# Tuning an antibody against a DUF3263 protein

The target is a small DUF3263 domain-containing protein from Actinomycetota. Its binding site is mostly helical, with charged side chains around a few hydrophobic ones.

Target sequence: MTDLDTVPLTDRDRAILDFERSWWTRGGVKETAIGEELELSASRYYALLAEIMDMPAAMDHDPLLVRRLRRLRDARRRSRAAGAEAARDADAGGRP

Starting antibody Fv: VH: QVQLQQSGAEVMKPGASVKISCKGTGYIFTDSFMEWVKQRPGHGLERIGEINPENGVPNYNEKFRGKATFTADKSSKTAYMQLSSLTSEDSAVYYCARTGVGGIPMDYWGQGTSVTVSS VL: DVLMTQTPLSLPVSLGDQASISCRSSQSLQYRRGNNFLEWYLQKPGQSPKLLIYKASTRASGVPDRFSGSGSGTDFTLKISRVEAEDLGVYYCFQSLKLPGTFGGGTKLEIK

The predicted pose of the binder on its target:
């Protein structure tokens, strides 16, 4: 038994995943389409997507998308850690 | 240490335009959306909208569409808001604020920029 | 737009008192069990707003544990267990679930 396997996706969760999978087919700008189709700000959309991609039910719904998103998140975490160190070093390096 | 530094106060005439800057340091500028918030005395706080500095795409509260224009410059780590066709109703303090990744909202704010529109 | 109603408008206190501020939304802010997209901000005199609480009950980094948030759906509360001088100012709730994000009208915490 796994308690985590029983948390279902909401209809909005599925709409977010389905939008992420296929938004590139719409043409236009992703963030504009998010507002028009989902009534979410772009920042809220990405925050919800981040929560959804870690749910077991999301993996069941669209495993290829979820694995790709997790890989992209992990790569960005490594890049952001390196960039944040460089940014802090650059800001601090302003002293002689 | 995350800091958002805004440009200084502006005194403007009706009909003019003004551009406010917000420079973000101490974090990866393109990892967070930049939010803009208006505060008028007696009217509280209103969210104007946001910009994704990675791709420069804004999202506006419909009330401010046509009034506010957002841009961002990755190389200078600076976001901008331009207000056009100024009226006395645009007299306010304007804040920038970033949103964090992972659902952390407006966790760091600029110091505010006062805009006064008078004849 | 989601209407956010705060009560009271003004809350006079003595230092060391408990304080309680209410925020009610015109629509549910609950997305999933346990996730309510309601934030609390404090604006001290002459300063910009500062995040205190997000997702209704999660304290932001550096916020003392005397601040606590609770509630779900449409009814939310911010409590301060022992008011200190640095806590004085205007408290705003904000919903971040539905476009456009909207603030409450504010509650001024002040010395009586």
């Amino acid at each position: 038994m796994t308690d985590l396997d029983t948390v279902p996706l909401t209809d909005r969760d599925r709409a977010i995943l389905d939008f992420e999978r296929s938004w590139w087919t719409r043409g236009g700008v992703k963030e504009t389409a998010i507002g028009e189709e989902l009534e979410l700000s772009a920042s809220r959309y990405y925050a919800l997507l981040a929560e959804i991609m870690d749910m077991p039910a999301a993996m069941d719904h669209d495993p290829l998308l979820v694995r790709r998103l997790r890989r992209l998140r992990d790569a960005r975490r490594r890049s952001r850690a390196a960039g944040a160190e460089a940014a802090r070093d650059a800001d601090a390096g302003g002293r002689p | 240490q995350v800091q958002l530094q805004q440009s200084g106060a502006e005194v403007m005439k009706p009909g003019a335009s003004v551009k406010i800057s917000c420079k973000g340091t101490g974090y990866i500028f393109t990892d967070s959306f930049m939010e803009w918030v208006k505060q008028r005395p007696g009217h509280g706080l209103e969210r104007i909208g946001e910009i994704n500095p990675e791709n420069g795409v804004p999202n506006y509260n419909e009330k401010f569409r046509g009034k506010a224009t957002f841009t961002a410059d990755k190389s200078s780590k600076t976001a901008y808001m331009q207000l056009s066709s100024l009226t006395s109703e645009d007299s306010a303090v304007y804040y920038c604020a970033r949103t964090g990744v992972g659902g952390i909202p407006m966790d760091y704010w600029g110091q505010g920029t006062s805009v006064t529109v008078s004849s | 737009d989601v209407l956010m109603t705060q009560t009271p408008l003004s809350l006079p206190v003595s230092l060391g008192d408990q304080a309680s501020i209410s925020c009610r939304s015109s629509q549910s802010l609950q997305y999933r069990r346990g996730n309510n997209f309601l934030e609390w901000y404090l604006q001290k005199p002459g300063q910009s707003p500062k995040l205190l609480i997000y997702k209704a009950s999660t304290r932001a980094s550096g916020v003392p544990d005397r601040f606590s948030g609770s509630g779900s759906g449409t009814d939310f509360t911010l409590k301060i267990s022992r008011v200190e001088a640095e806590d004085l100012g205007v408290y705003y709730c904000f919903q971040s679930l539905k476009l456009p994000g909207t603030f409450g009208g504010g509650t001024k915490l002040e010395i009586k």

Numbering runs sequentially along each chain. Antibody residues are marked VH or VL, and unmarked residues belong to the target. Each mutant is compared with the parent, the best design so far. All structures and shifts in binding here are computed, not measured.

## 1. VL Y31->S

Is VL Y31->S an improvement or a regression?

Prediction: A regression. In CDR-L1, the tyrosine lies against R12 and L48 and hydrogen-bonds to D13. Serine keeps a hydroxyl but probably lacks the reach and surface to stand in for it. The mutant cannot be placed reliably on the target.

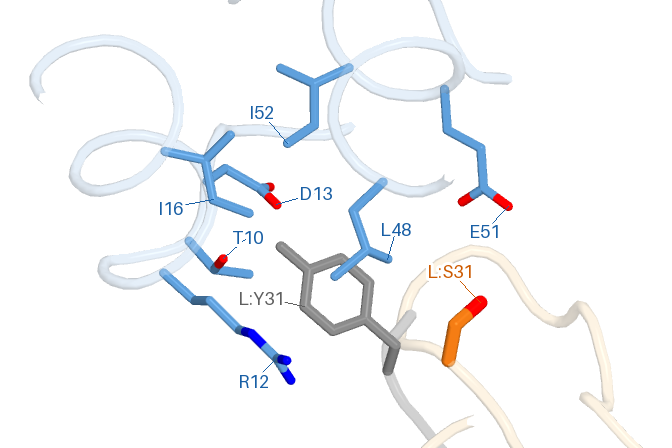
VL Y31->S near R12, D13 and L48, with the old side chain gray, the new one orange and target residues blue. These views use one predicted model apiece and draw its polar contacts as dashes; only those that persist from model to model count as bonds in the text.

## 2. VH E35->Y

Is the antibody improved by VH E35->Y?

Prediction: It appears not; binding worsens. This CDR-H1 glutamate only grazes S43, and the mutant has no dependable pose. A bulky ring may not fit here, but so faint a contact explains little.

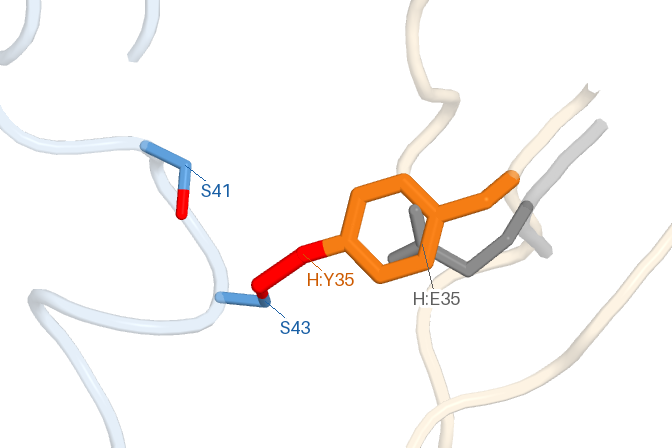
VH E35->Y near S41 and S43.

## 3. VL L97->F

Does VL L97->F bring stronger binding?

Prediction: Yes, stronger binding results. The CDR-L3 leucine merely brushes R12, L40 and R44, whereas phenylalanine packs against R12 and hydrogen-bonds to it through the backbone. Next door, VL K98 trades an unfavorable approach to R12 for a salt bridge with E39. The ring may seat the whole loop better. This mutant becomes the parent.

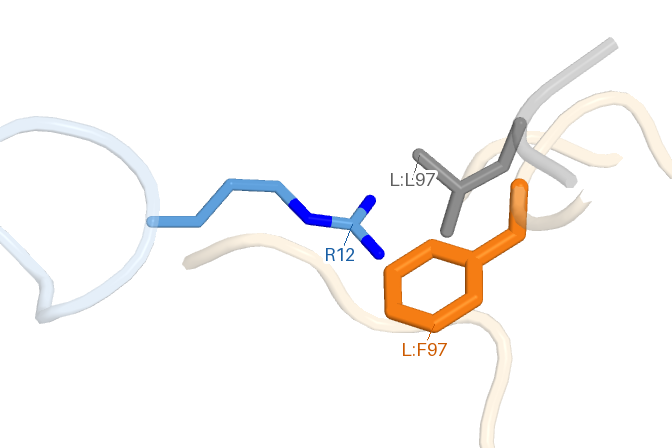
VL L97->F beside R12.

## 4. VH E50->R

Does VH E50->R damage binding?

Prediction: It does; binding suffers badly. The CDR-H2 glutamate hydrogen-bonds to the backbone of A42 and S43 and to the S43 side chain. Arginine is longer, positive and a hydrogen-bond donor, so it probably cannot fill that role. No convincing complex emerges.

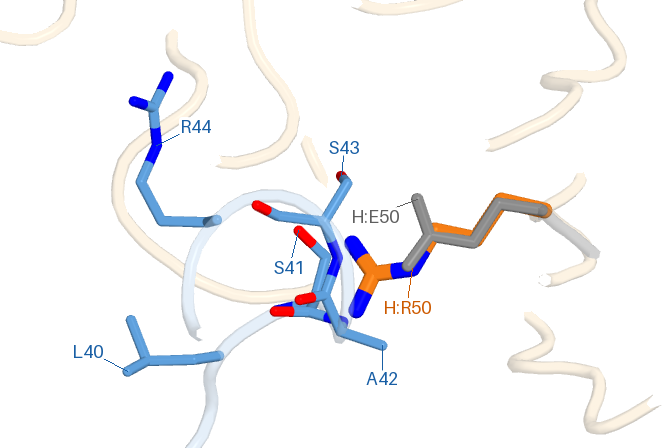
VH E50->R, laid onto the parent's pose, near A42, S43 and R44.

## 5. VL R32->I/VL F37->V/VL K98->R

Is VL R32->I/VL F37->V/VL K98->R a step forward or back?

Prediction: A large step back. In the parent, VL R32 pairs with D13 and touches M55, VL F37 covers R44 and L48, and VL K98 pairs with E39. The changes remove a charge, shrink a hydrophobic side chain and reshape another charge. The mutant's pose is uncertain, and the blame cannot be divided.

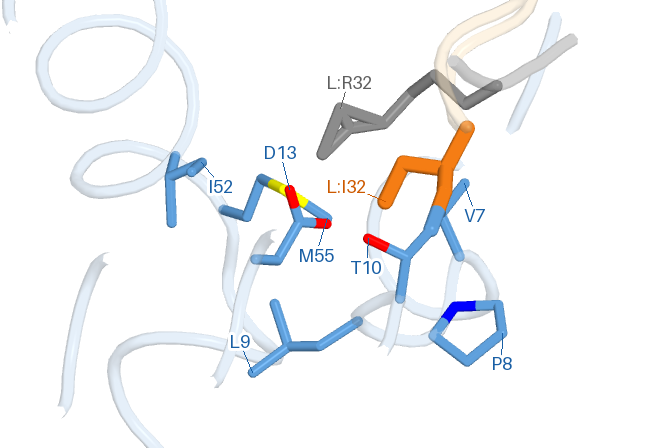
VL R32->I near D13, I52 and M55.

## 6. VH I28->S

Is the antibody improved by VH I28->S?

Prediction: It appears not; binding is about the same. The CDR-H1 isoleucine only skims R80 in this parent, and serine makes no lasting contact. The pose shifts, but this position seems to contribute little.

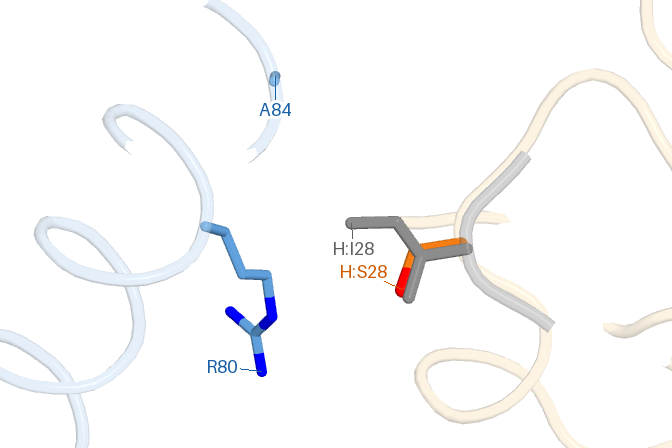
VH I28->S near R80 and A84.

## 7. VH V57->T/VL G101->E

Does VH V57->T/VL G101->E strengthen binding?

Prediction: Yes, by a large margin. In CDR-H2, threonine keeps valine's contact with E31 but loses V29. In CDR-L3, glutamate adds a hydrogen bond to S41 where glycine had no stable contact. That bond is a plausible source of the gain, though neither change is tested alone. Both carry forward.

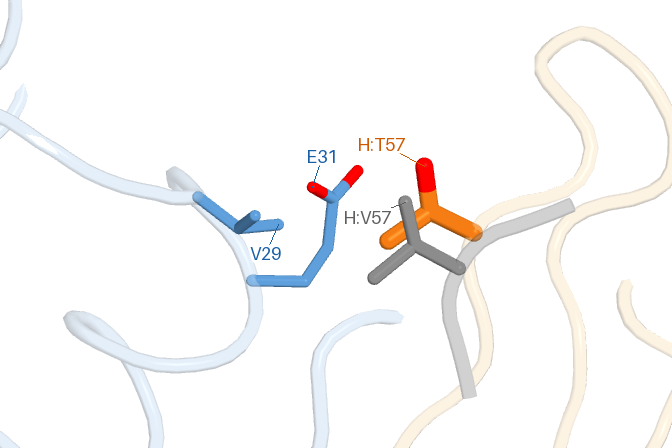
VH V57->T beside V29 and E31.

## 8. VH T57->V/VH V101->I/VL F37->L

Does VH T57->V/VH V101->I/VL F37->L harm binding?

Prediction: It doesn't; binding improves. The restored valine recovers its hydrophobic contact with V29. VL L37 still rests on R44 but gives up L48, and VL N35 regains a hydrogen bond to E51. VH position 101, in CDR-H3, makes no persistent contact before or after. The credit cannot be assigned, and all three changes enter the parent.

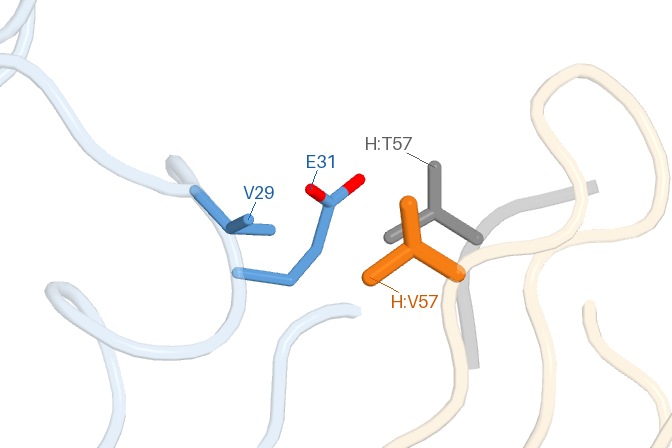
VH T57->V beside V29 and E31.

## 9. VH T99->L/VL F97->L

Is VH T99->L/VL F97->L an improvement or a regression?

Prediction: A large regression. VH position 99 just grazes S43 either way, and VL L97 keeps the backbone bond to R12. The losses lie elsewhere: VL K98 packing against E39, VH I28 against R80, and the VL N35 bond to E51. Losing the ring would fit mutant 3, but the CDR-H3 leucine could also be responsible.

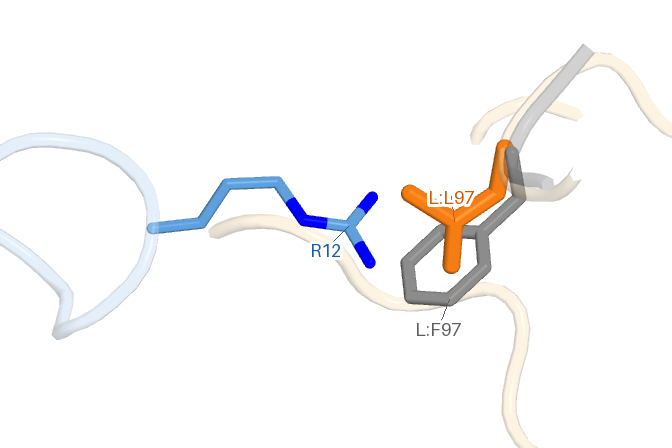
VL F97->L beside R12.

## 10. VL Y31->F

Is the antibody improved by VL Y31->F?

Prediction: It appears not; binding holds level. Phenylalanine loses the hydrogen bond to D13 but stays against R12 and L48 and adds I16, while VL R32 picks up V7 and T10. Together with the serine mutant, this suggests the ring matters more than the hydroxyl. The parent keeps tyrosine.

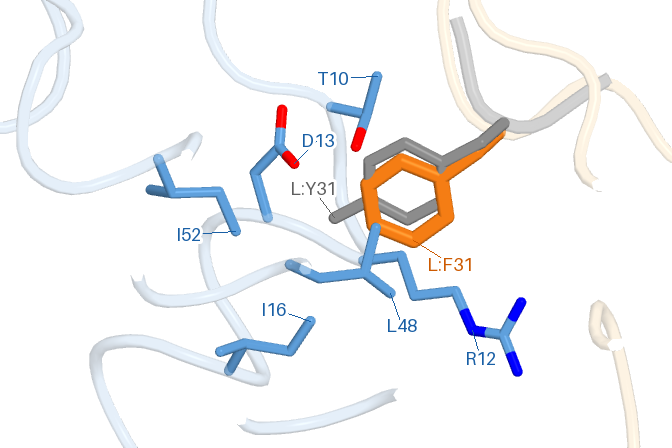
VL Y31->F among R12, D13, I16 and L48.

## 11. VL R32->L

Does VL R32->L bring stronger binding?

Prediction: No, binding weakens. Arginine now forms salt bridges with both D13 and E51, and leucine keeps only the contact with M55. Neighboring VL Y31 and VL N35 lose contacts too. This acidic patch seems to want a long, positive side chain.

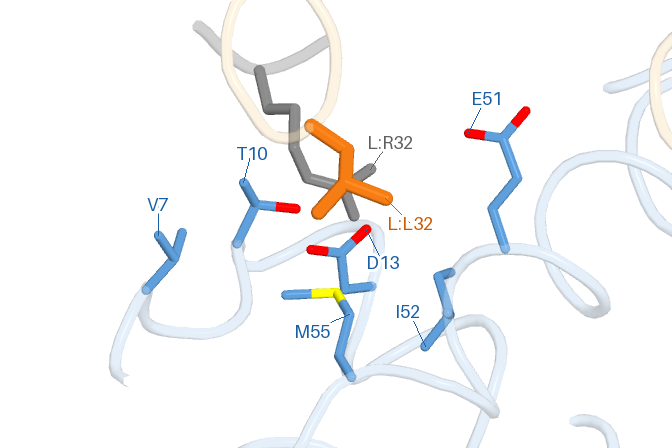
VL R32->L near D13, E51 and M55.

## 12. VH G103->S/VL N35->L

Does VH G103->S/VL N35->L damage binding?

Prediction: It doesn't; binding is stable. Leucine cannot make asparagine's hydrogen bond to E51, but the CDR-H3 serine supplies one where glycine only brushed R44 and A47. VH D31 also gains a salt bridge with R76. Gains and losses may cancel, and the parent stays.

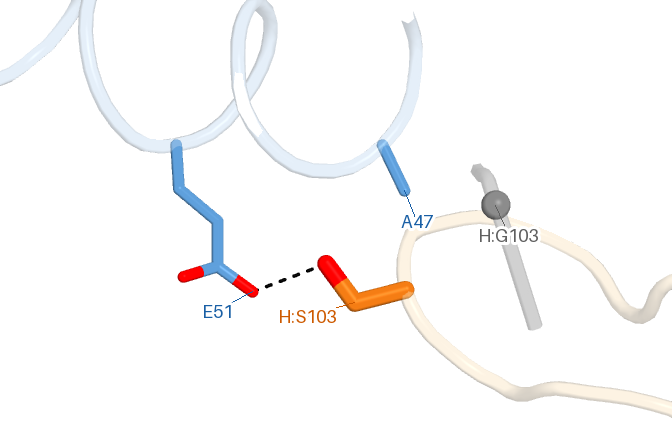
VH G103->S near A47 and E51.

## 13. VH N52->L/VH G103->A/VL S96->N

Is VH N52->L/VH G103->A/VL S96->N better or worse than the parent?

Prediction: Worse. The CDR-H2 leucine loses the hydrogen bond to E31, the CDR-L3 asparagine loses the one to R44, and alanine adds only a glancing contact with E51. Packing against V29 and R44 also slips. These losses probably outweigh a new salt bridge from VH D31 to R76, though no single change can be blamed.

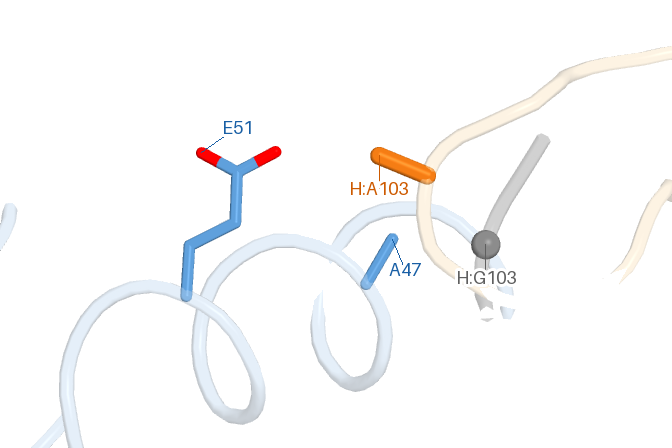
VH G103->A near A47 and E51.

## 14. VL Y31->L/VL F97->N/VL L99->D

Is the antibody improved by VL Y31->L/VL F97->N/VL L99->D?

Prediction: It appears not; binding worsens sharply. VL L31 keeps L48 but lets go of R12 and D13. VL D99 loses leucine's contacts with G35 and S41 and puts a negative charge beside E39. VL N97 adds a hydrogen bond to R12, apparently too little to make up for the rest.

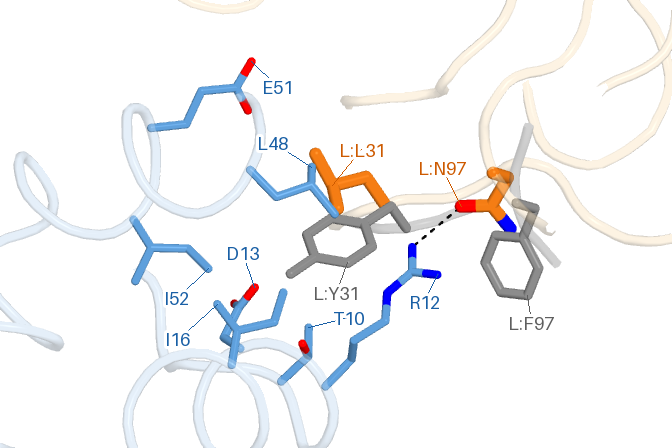
VL Y31->L and VL F97->N near R12, D13 and L48.

## 15. VH N52->F/VH G100->L

Does VH N52->F/VH G100->L strengthen binding?

Prediction: No; binding roughly matches the parent's. Phenylalanine packs against E31 instead of hydrogen-bonding to it, and VH V57 loses that residue. The CDR-H3 leucine reaches R80, where glycine had no regular partner, and VH D31 engages R76. New contacts may offset the lost ones, and neither change is kept.

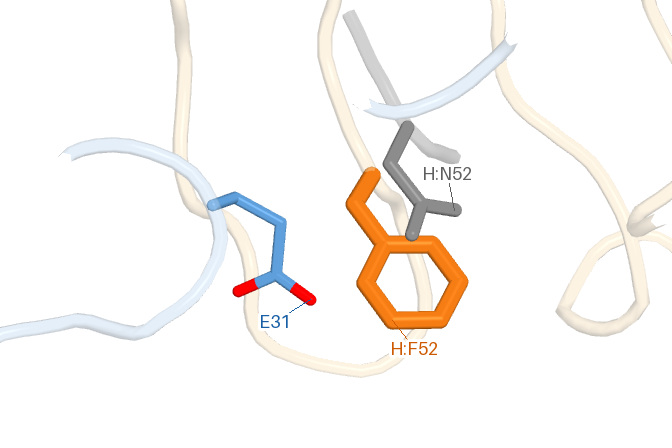
VH N52->F beside E31.

## What this target wants

The best design is mutant 8, predicted to bind far better than the start and modelled with a confident interface. It carries VH V101->I/VL F37->L/VL L97->F/VL G101->E.

Final sequence: VH: QVQLQQSGAEVMKPGASVKISCKGTGYIFTDSFMEWVKQRPGHGLERIGEINPENGVPNYNEKFRGKATFTADKSSKTAYMQLSSLTSEDSAVYYCARTGIGGIPMDYWGQGTSVTVSS VL: DVLMTQTPLSLPVSLGDQASISCRSSQSLQYRRGNNLLEWYLQKPGQSPKLLIYKASTRASGVPDRFSGSGSGTDFTLKISRVEAEDLGVYYCFQSFKLPETFGGGTKLEIK

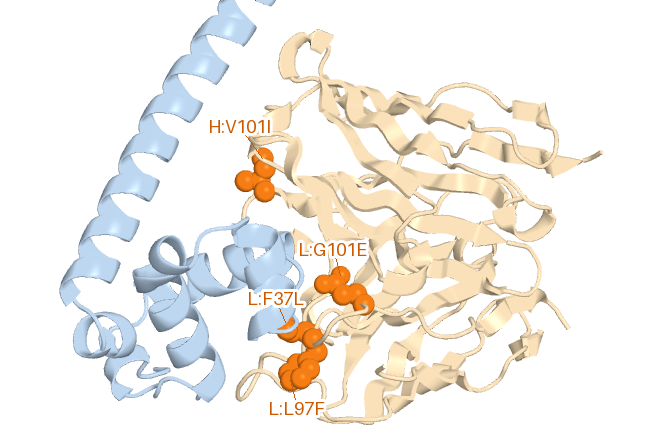
The final complex, with the target pale blue, the antibody pale orange and side chains that differ from the start as orange spheres.

Around R12 and L48, the predictions favor aromatic rings: tyrosine or phenylalanine at VL 31, and phenylalanine at VL 97. They favor arginine at VL 32 to bridge D13 and E51, and a hydrogen-bond donor for E51, such as VL N35.

Around S41 to S43, they favor acidic hydrogen-bond acceptors: VH E50 and probably VL E101. The best design also has VL L99 against L40, VL K98 against E39, VL S96 bonded to R44, and VH N52 and VH V57 against E31, though none is tested alone. VH 28 appears tolerant.

The predictions argue against shrinking VL 31 to serine, replacing the charge at VL 32 with leucine, reversing the charge at VH 50, or putting tyrosine at VH 35.